Q: The target is the DNA transformation protein of Limibacillus halophilus: MLPMMNDTRRKEPPYIASYQAMLMPLGPVAPRRMFGGWGIFLDGIMFALVADGDLYLKADAENEATFRQAKAKQFTYNAKGKAVAMSYWSPPATVMKDFDRFTAWAESALAAARRSKKSRSRS

The starting binder is a nanobody, numbered sequentially: QVKLQESGGGLVQPGGSLRLSCASSVPISSFSNMGWYRQAPGKQRELVAGILNDGLTLYADSVKGRFTISRDDAKNTVFLQMNSLTTEDTAVYYCNAERDVSGLWLSYWGQGTQVTVSS

All structures and outcomes here are computed predictions about the interface, not measurements.

Does Asp54Asn/Leu58Ile/Leu104Trp reduce the binder's predicted affinity?

A: Yes, it does. CDR2 loses a negative charge and has a leucine reshaped, while CDR3 gains a bulky ring. Neither version docks reliably, so no contact explains the loss. The starting design remains the parent sequence.

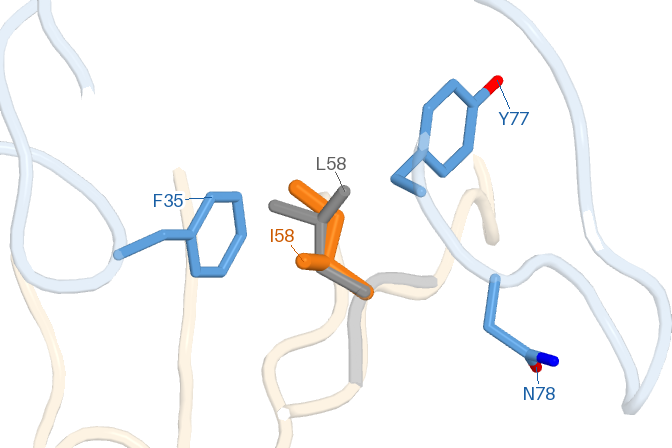
Leu58Ile near target Phe35, Tyr77 and Asn78, with the old binder overlaid on the new pose; old side chains are gray, new ones orange and target residues blue. The close-ups each come from a single predicted structure, whose polar contacts are dashed; the description keeps to bonds found in a majority of the models.

Q: Compare Gly35Ala with the parent sequence: which is predicted to bind more tightly?

A: The parent sequence. The added methyl group in CDR1 might crowd its neighbors or restrict the backbone, but without a dependable pose that is only a guess.

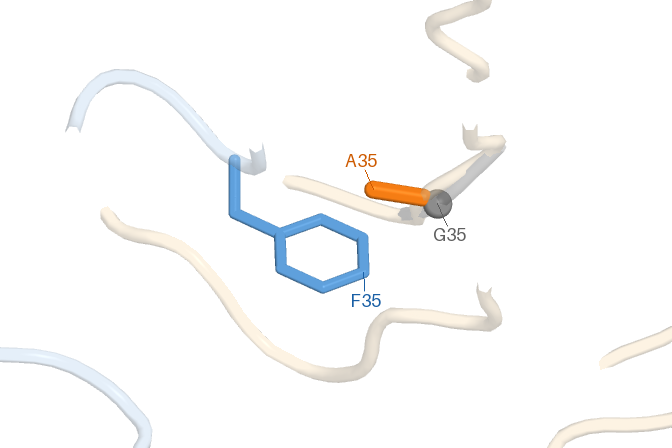
Gly35Ala beside target Phe35, with the old binder overlaid.

Q: If we swap in Ser107Asp, does the modelled binder hold on any differently?

A: Not really. A negative charge at this CDR3 position leaves the docking uncertain, and the substitution is not kept.

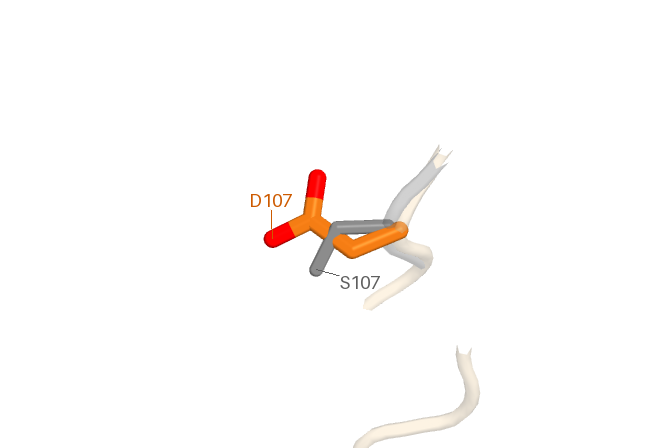
Ser107Asp in overlay, with no target residue close enough to draw.

Q: Say we put Asp54Ser into the binder. Predicted gain, loss, or no real change?

A: A loss. Serine keeps this CDR2 position small and polar but removes its charge. The complex is too uncertain to show whether that charge had a partner.

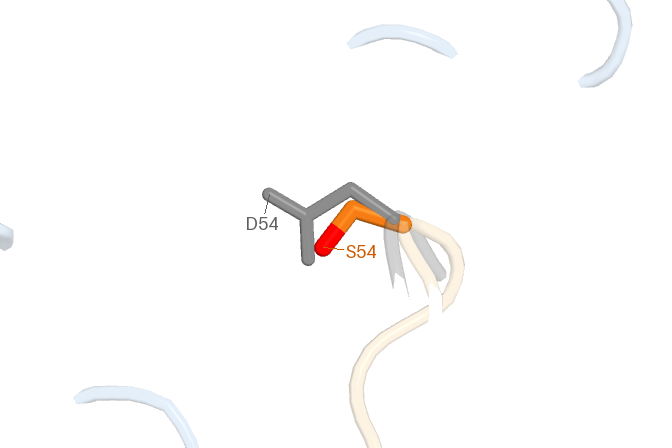
Asp54Ser in overlay, with no target residue in range.

Q: Does predicted binding get worse or better with Leu52Pro/Leu58Arg/Gly103Ser/Ser107Ile?

A: Worse, most likely. CDR2 trades two leucines for a rigid proline and a positive charge, while CDR3 loses a flexible glycine and gains a hydrophobic side chain. No credible pose emerges, and the four effects cannot be separated.

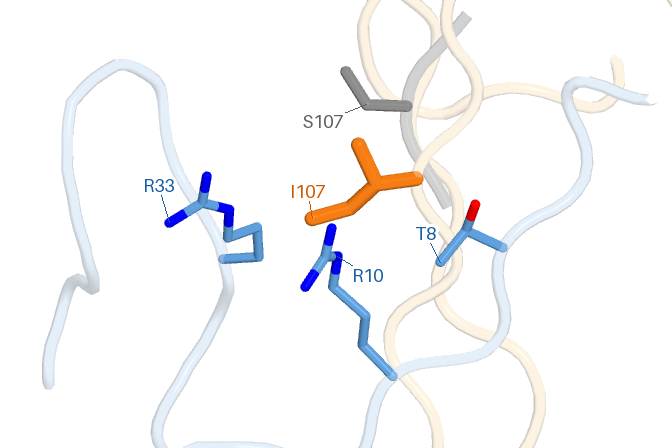
Ser107Ile near target Thr8, Arg10 and Arg33.

Q: Claim: Asp54Met is predicted to bind better than the parent sequence. Agree or disagree?

A: Disagree; it is expected to bind worse. Small, polar serine and long, hydrophobic methionine both fall short of aspartate here. That may reflect a benefit from its charge or shape in this parent sequence, though no contact confirms it.

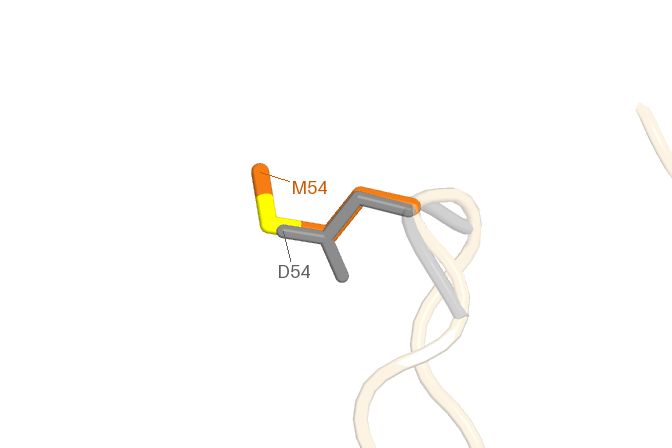
Asp54Met in overlay, with no target residue near enough to show.

Q: Does Tyr108Phe reduce the computed affinity?

A: No, it leaves it about as is. The CDR3 ring stays and only its hydroxyl goes, with the binder's placement still unresolved. Tyrosine is retained.

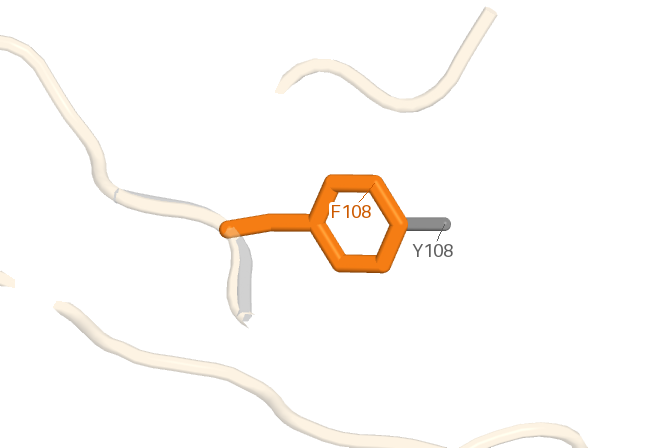
Tyr108Phe in overlay, with no target residue within drawing range.

Q: Between Gly50Ala/Leu106Arg/Ser107Lys/Tyr108His and the parent sequence, which has the tighter predicted binding?

A: Neither; they look equivalent. CDR2 gains a methyl group, and CDR3 gains two positive charges and a smaller ring. The binder still finds no definite site, and the parent sequence stands.

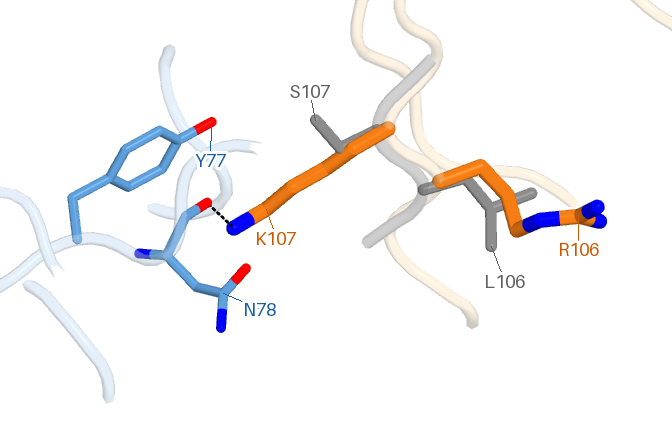
Ser107Lys and Leu106Arg near target Tyr77 and Asn78, with the old binder overlaid.

Q: With Leu52Arg swapped in, does the predicted hold on the target change?

A: Yes, it loses hold. A hydrophobic CDR2 side chain becomes long and charged, which would be costly to bury. That is one possible reason, but neither pose is firm enough to tell.

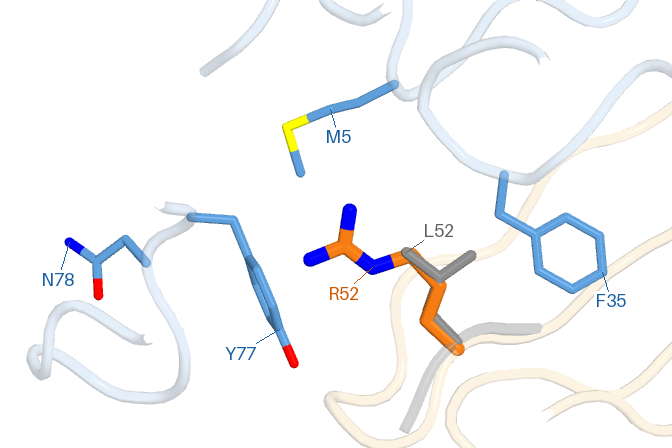
Leu52Arg near target Met5, Phe35, Tyr77 and Asn78, with the old binder overlaid.

Q: Say we introduce Ser29Phe/Asp54Ser/Ser102Gly. Gain, loss, or no real change in modelled binding?

A: A loss. Asp54Ser is unfavorable alone, and adding a ring in CDR1 and flexibility in CDR3 does not rescue it. There are no trustworthy contacts to interpret.

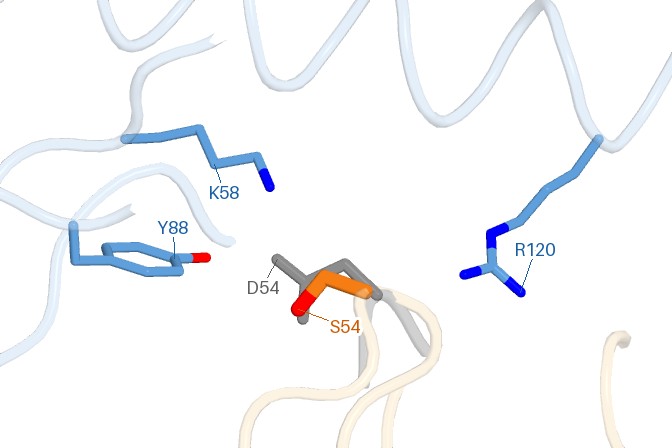
Asp54Ser near target Lys58, Tyr88 and Arg120, with the old binder overlaid.

Q: Can you tell me whether Ser32Leu makes predicted binding worse or better?

A: Worse, most likely. A small polar residue in CDR1 becomes larger and hydrophobic. The docking stays ambiguous, leaving the cause open.

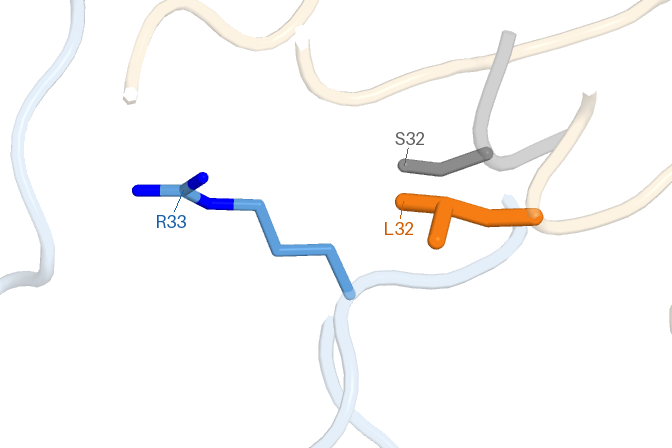
Ser32Leu beside target Arg33.

Q: Claim: Asn33Tyr/Gly35Ile/Leu52Val/Asp54Tyr improves on the parent sequence in predicted binding. Agree?

A: Disagree; it comes out worse. CDR1 and CDR2 gain considerable bulk overall without settling on a site. Binder positions 35, 52 and 54 have each fared poorly when changed alone, but none can be singled out here.

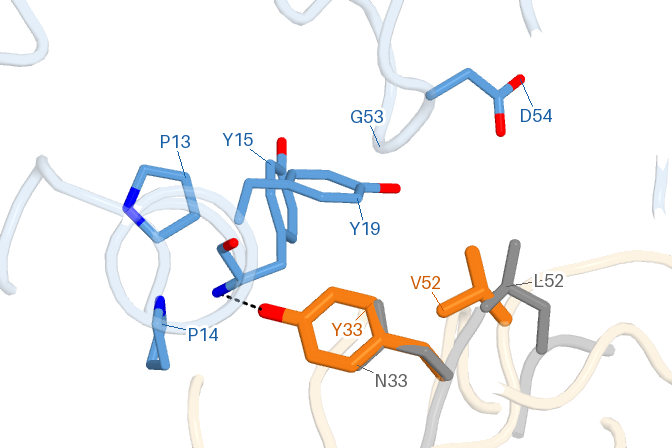
Asn33Tyr and Leu52Val near target Pro13, Pro14, Tyr15, Tyr19, Gly53 and Asp54, with the old binder overlaid.

Q: Does Ser32Pro/Ile51Leu/Leu56Tyr/Ser107Ala reduce the predicted affinity?

A: No, it raises it, and this variant becomes the parent sequence. Where there was no reliable pose, there is now a defined one. The binder's Tyr56, in CDR2, rests against target Phe41 and Met46, aromatic and hydrophobic partners that suit a broad ring. Its Leu51, also in CDR2, grazes target Phe35, and Ala107 in CDR3 brushes target Thr8.

The binder's Pro32 makes no consistent contact, though it may stiffen CDR1. Tyr56 is a plausible contributor, but the gain belongs to all four substitutions as a set.

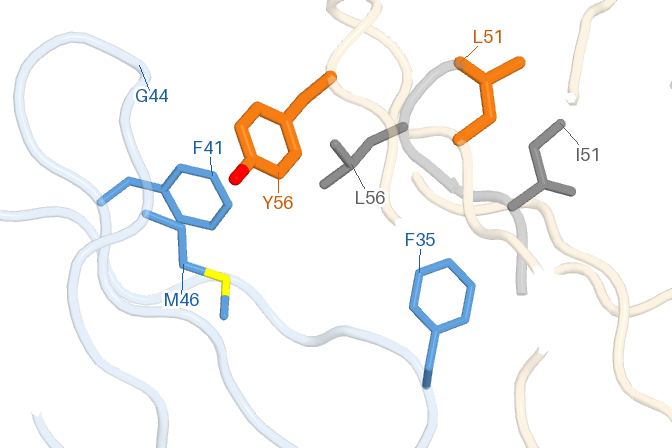
Leu56Tyr and Ile51Leu with target Phe35, Phe41, Gly44 and Met46.

Q: Compare Asn53Asp with the parent sequence: which is expected to bind more tightly?

A: The Asn53Asp variant, which is carried forward. In CDR2, the binder's Asn53 only skims target Arg32, whereas Asp53 forms a salt bridge with it. Aspartate is nearly the same size as asparagine but supplies a negative charge to match the arginine.

The pose also shifts. The binder's Asn33 and the backbone of its Pro32 now hydrogen-bond to that same arginine, and its framework Glu46 settles against target Val84. This substitution alone produces the gain, probably through both the charge pair and the accompanying contacts.

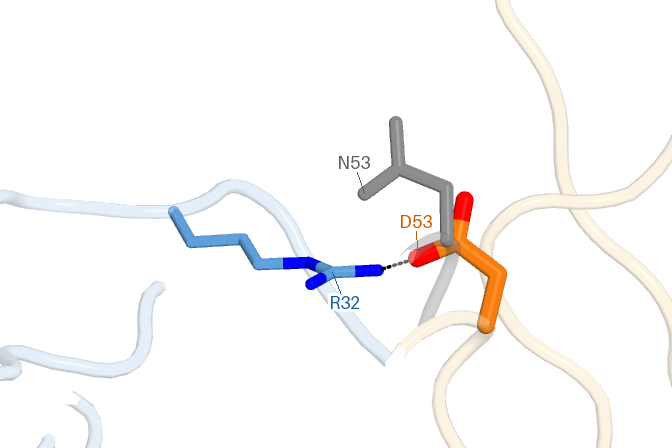
Asn53Asp with target Arg32.

Q: If we swap in Asp54Thr/Asp100Glu/Leu104Arg, does the modelled binder hold on any differently?

A: Yes, it holds on better, and all three are kept. The substituted residues' own contacts do little to explain why. In CDR2, the binder's Thr54 touches target Arg32 only lightly, as Asp54 did. In CDR3, Glu100 has no lasting partner, just like Asp100. Leu104 lay against target Arg10, whereas Arg104 merely brushes target Thr8 and Arg10.

Elsewhere, the binder's Tyr56 gains contact with target Gly44 and its Thr57 gains a backbone hydrogen bond to target Lys117, while its Glu46 leaves target Val84. A better seating of CDR2 may be responsible. Evidently binder position 54 need not be aspartate in this setting.

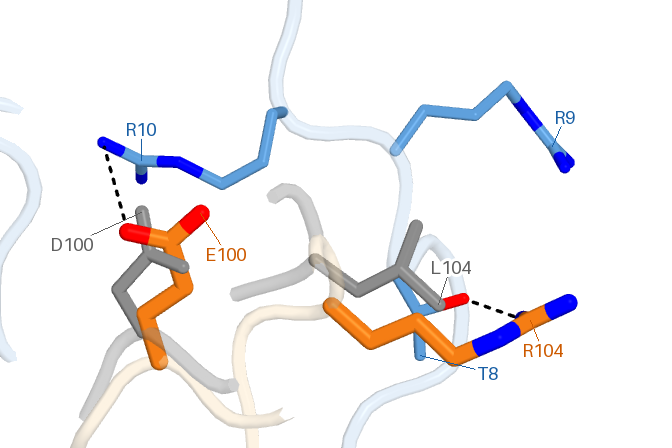
Leu104Arg and Asp100Glu near target Thr8, Arg9 and Arg10.

Q: Which design is best overall?

A: The one from that step, carrying Ser32Pro/Ile51Leu/Asn53Asp/Asp54Thr/Leu56Tyr/Asp100Glu/Leu104Arg/Ser107Ala. It is predicted to bind far better than the starting design, with moderate confidence in its interface.

Its sequence is: QVKLQESGGGLVQPGGSLRLSCASSVPISSFPNMGWYRQAPGKQRELVAGLLDTGYTLYADSVKGRFTISRDDAKNTVFLQMNSLTTEDTAVYYCNAEREVSGRWLAYWGQGTQVTVSS

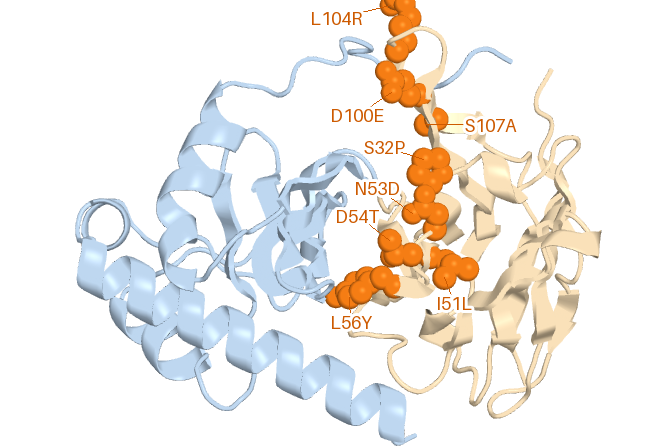
The whole final complex, with the target pale blue, the binder pale orange and side chains that differ from the start as orange spheres.

Q: What does this target want from a binder?

A: The predictions favor acidic and polar partners for target Arg32: aspartate at binder position 53, supported by hydrogen bonds from Asn33 and the Pro32 backbone.

They also favor covering the neighboring hydrophobic surface. An aromatic ring at binder position 56 lies against target Phe41, Gly44, Ile45, Met46 and Lys117, and this tyrosine also hydrogen-bonds to the Met46 backbone. The binder's hydrophobic Leu52 meets target Arg32, Met34, Phe35 and Phe41, while its Asn33, Tyr37, Leu47 and Glu98 help surround Phe35. Alongside, the binder's small, polar Thr57 hydrogen-bonds to target Lys117 and Arg120, and its Trp105 leans on target Arg33. Most of these roles are inferred from the final model, not isolated by substitution.

The predictions disfavor Leu52Arg, Gly35Ala, Ser32Leu, Asp54Ser and Asp54Met, though all were judged in the starting design, which lacks a reliable pose. Like charges in proximity are probably also best avoided: the binder's Lys64 remains close to target Lys58, a possible repulsion that no step tests.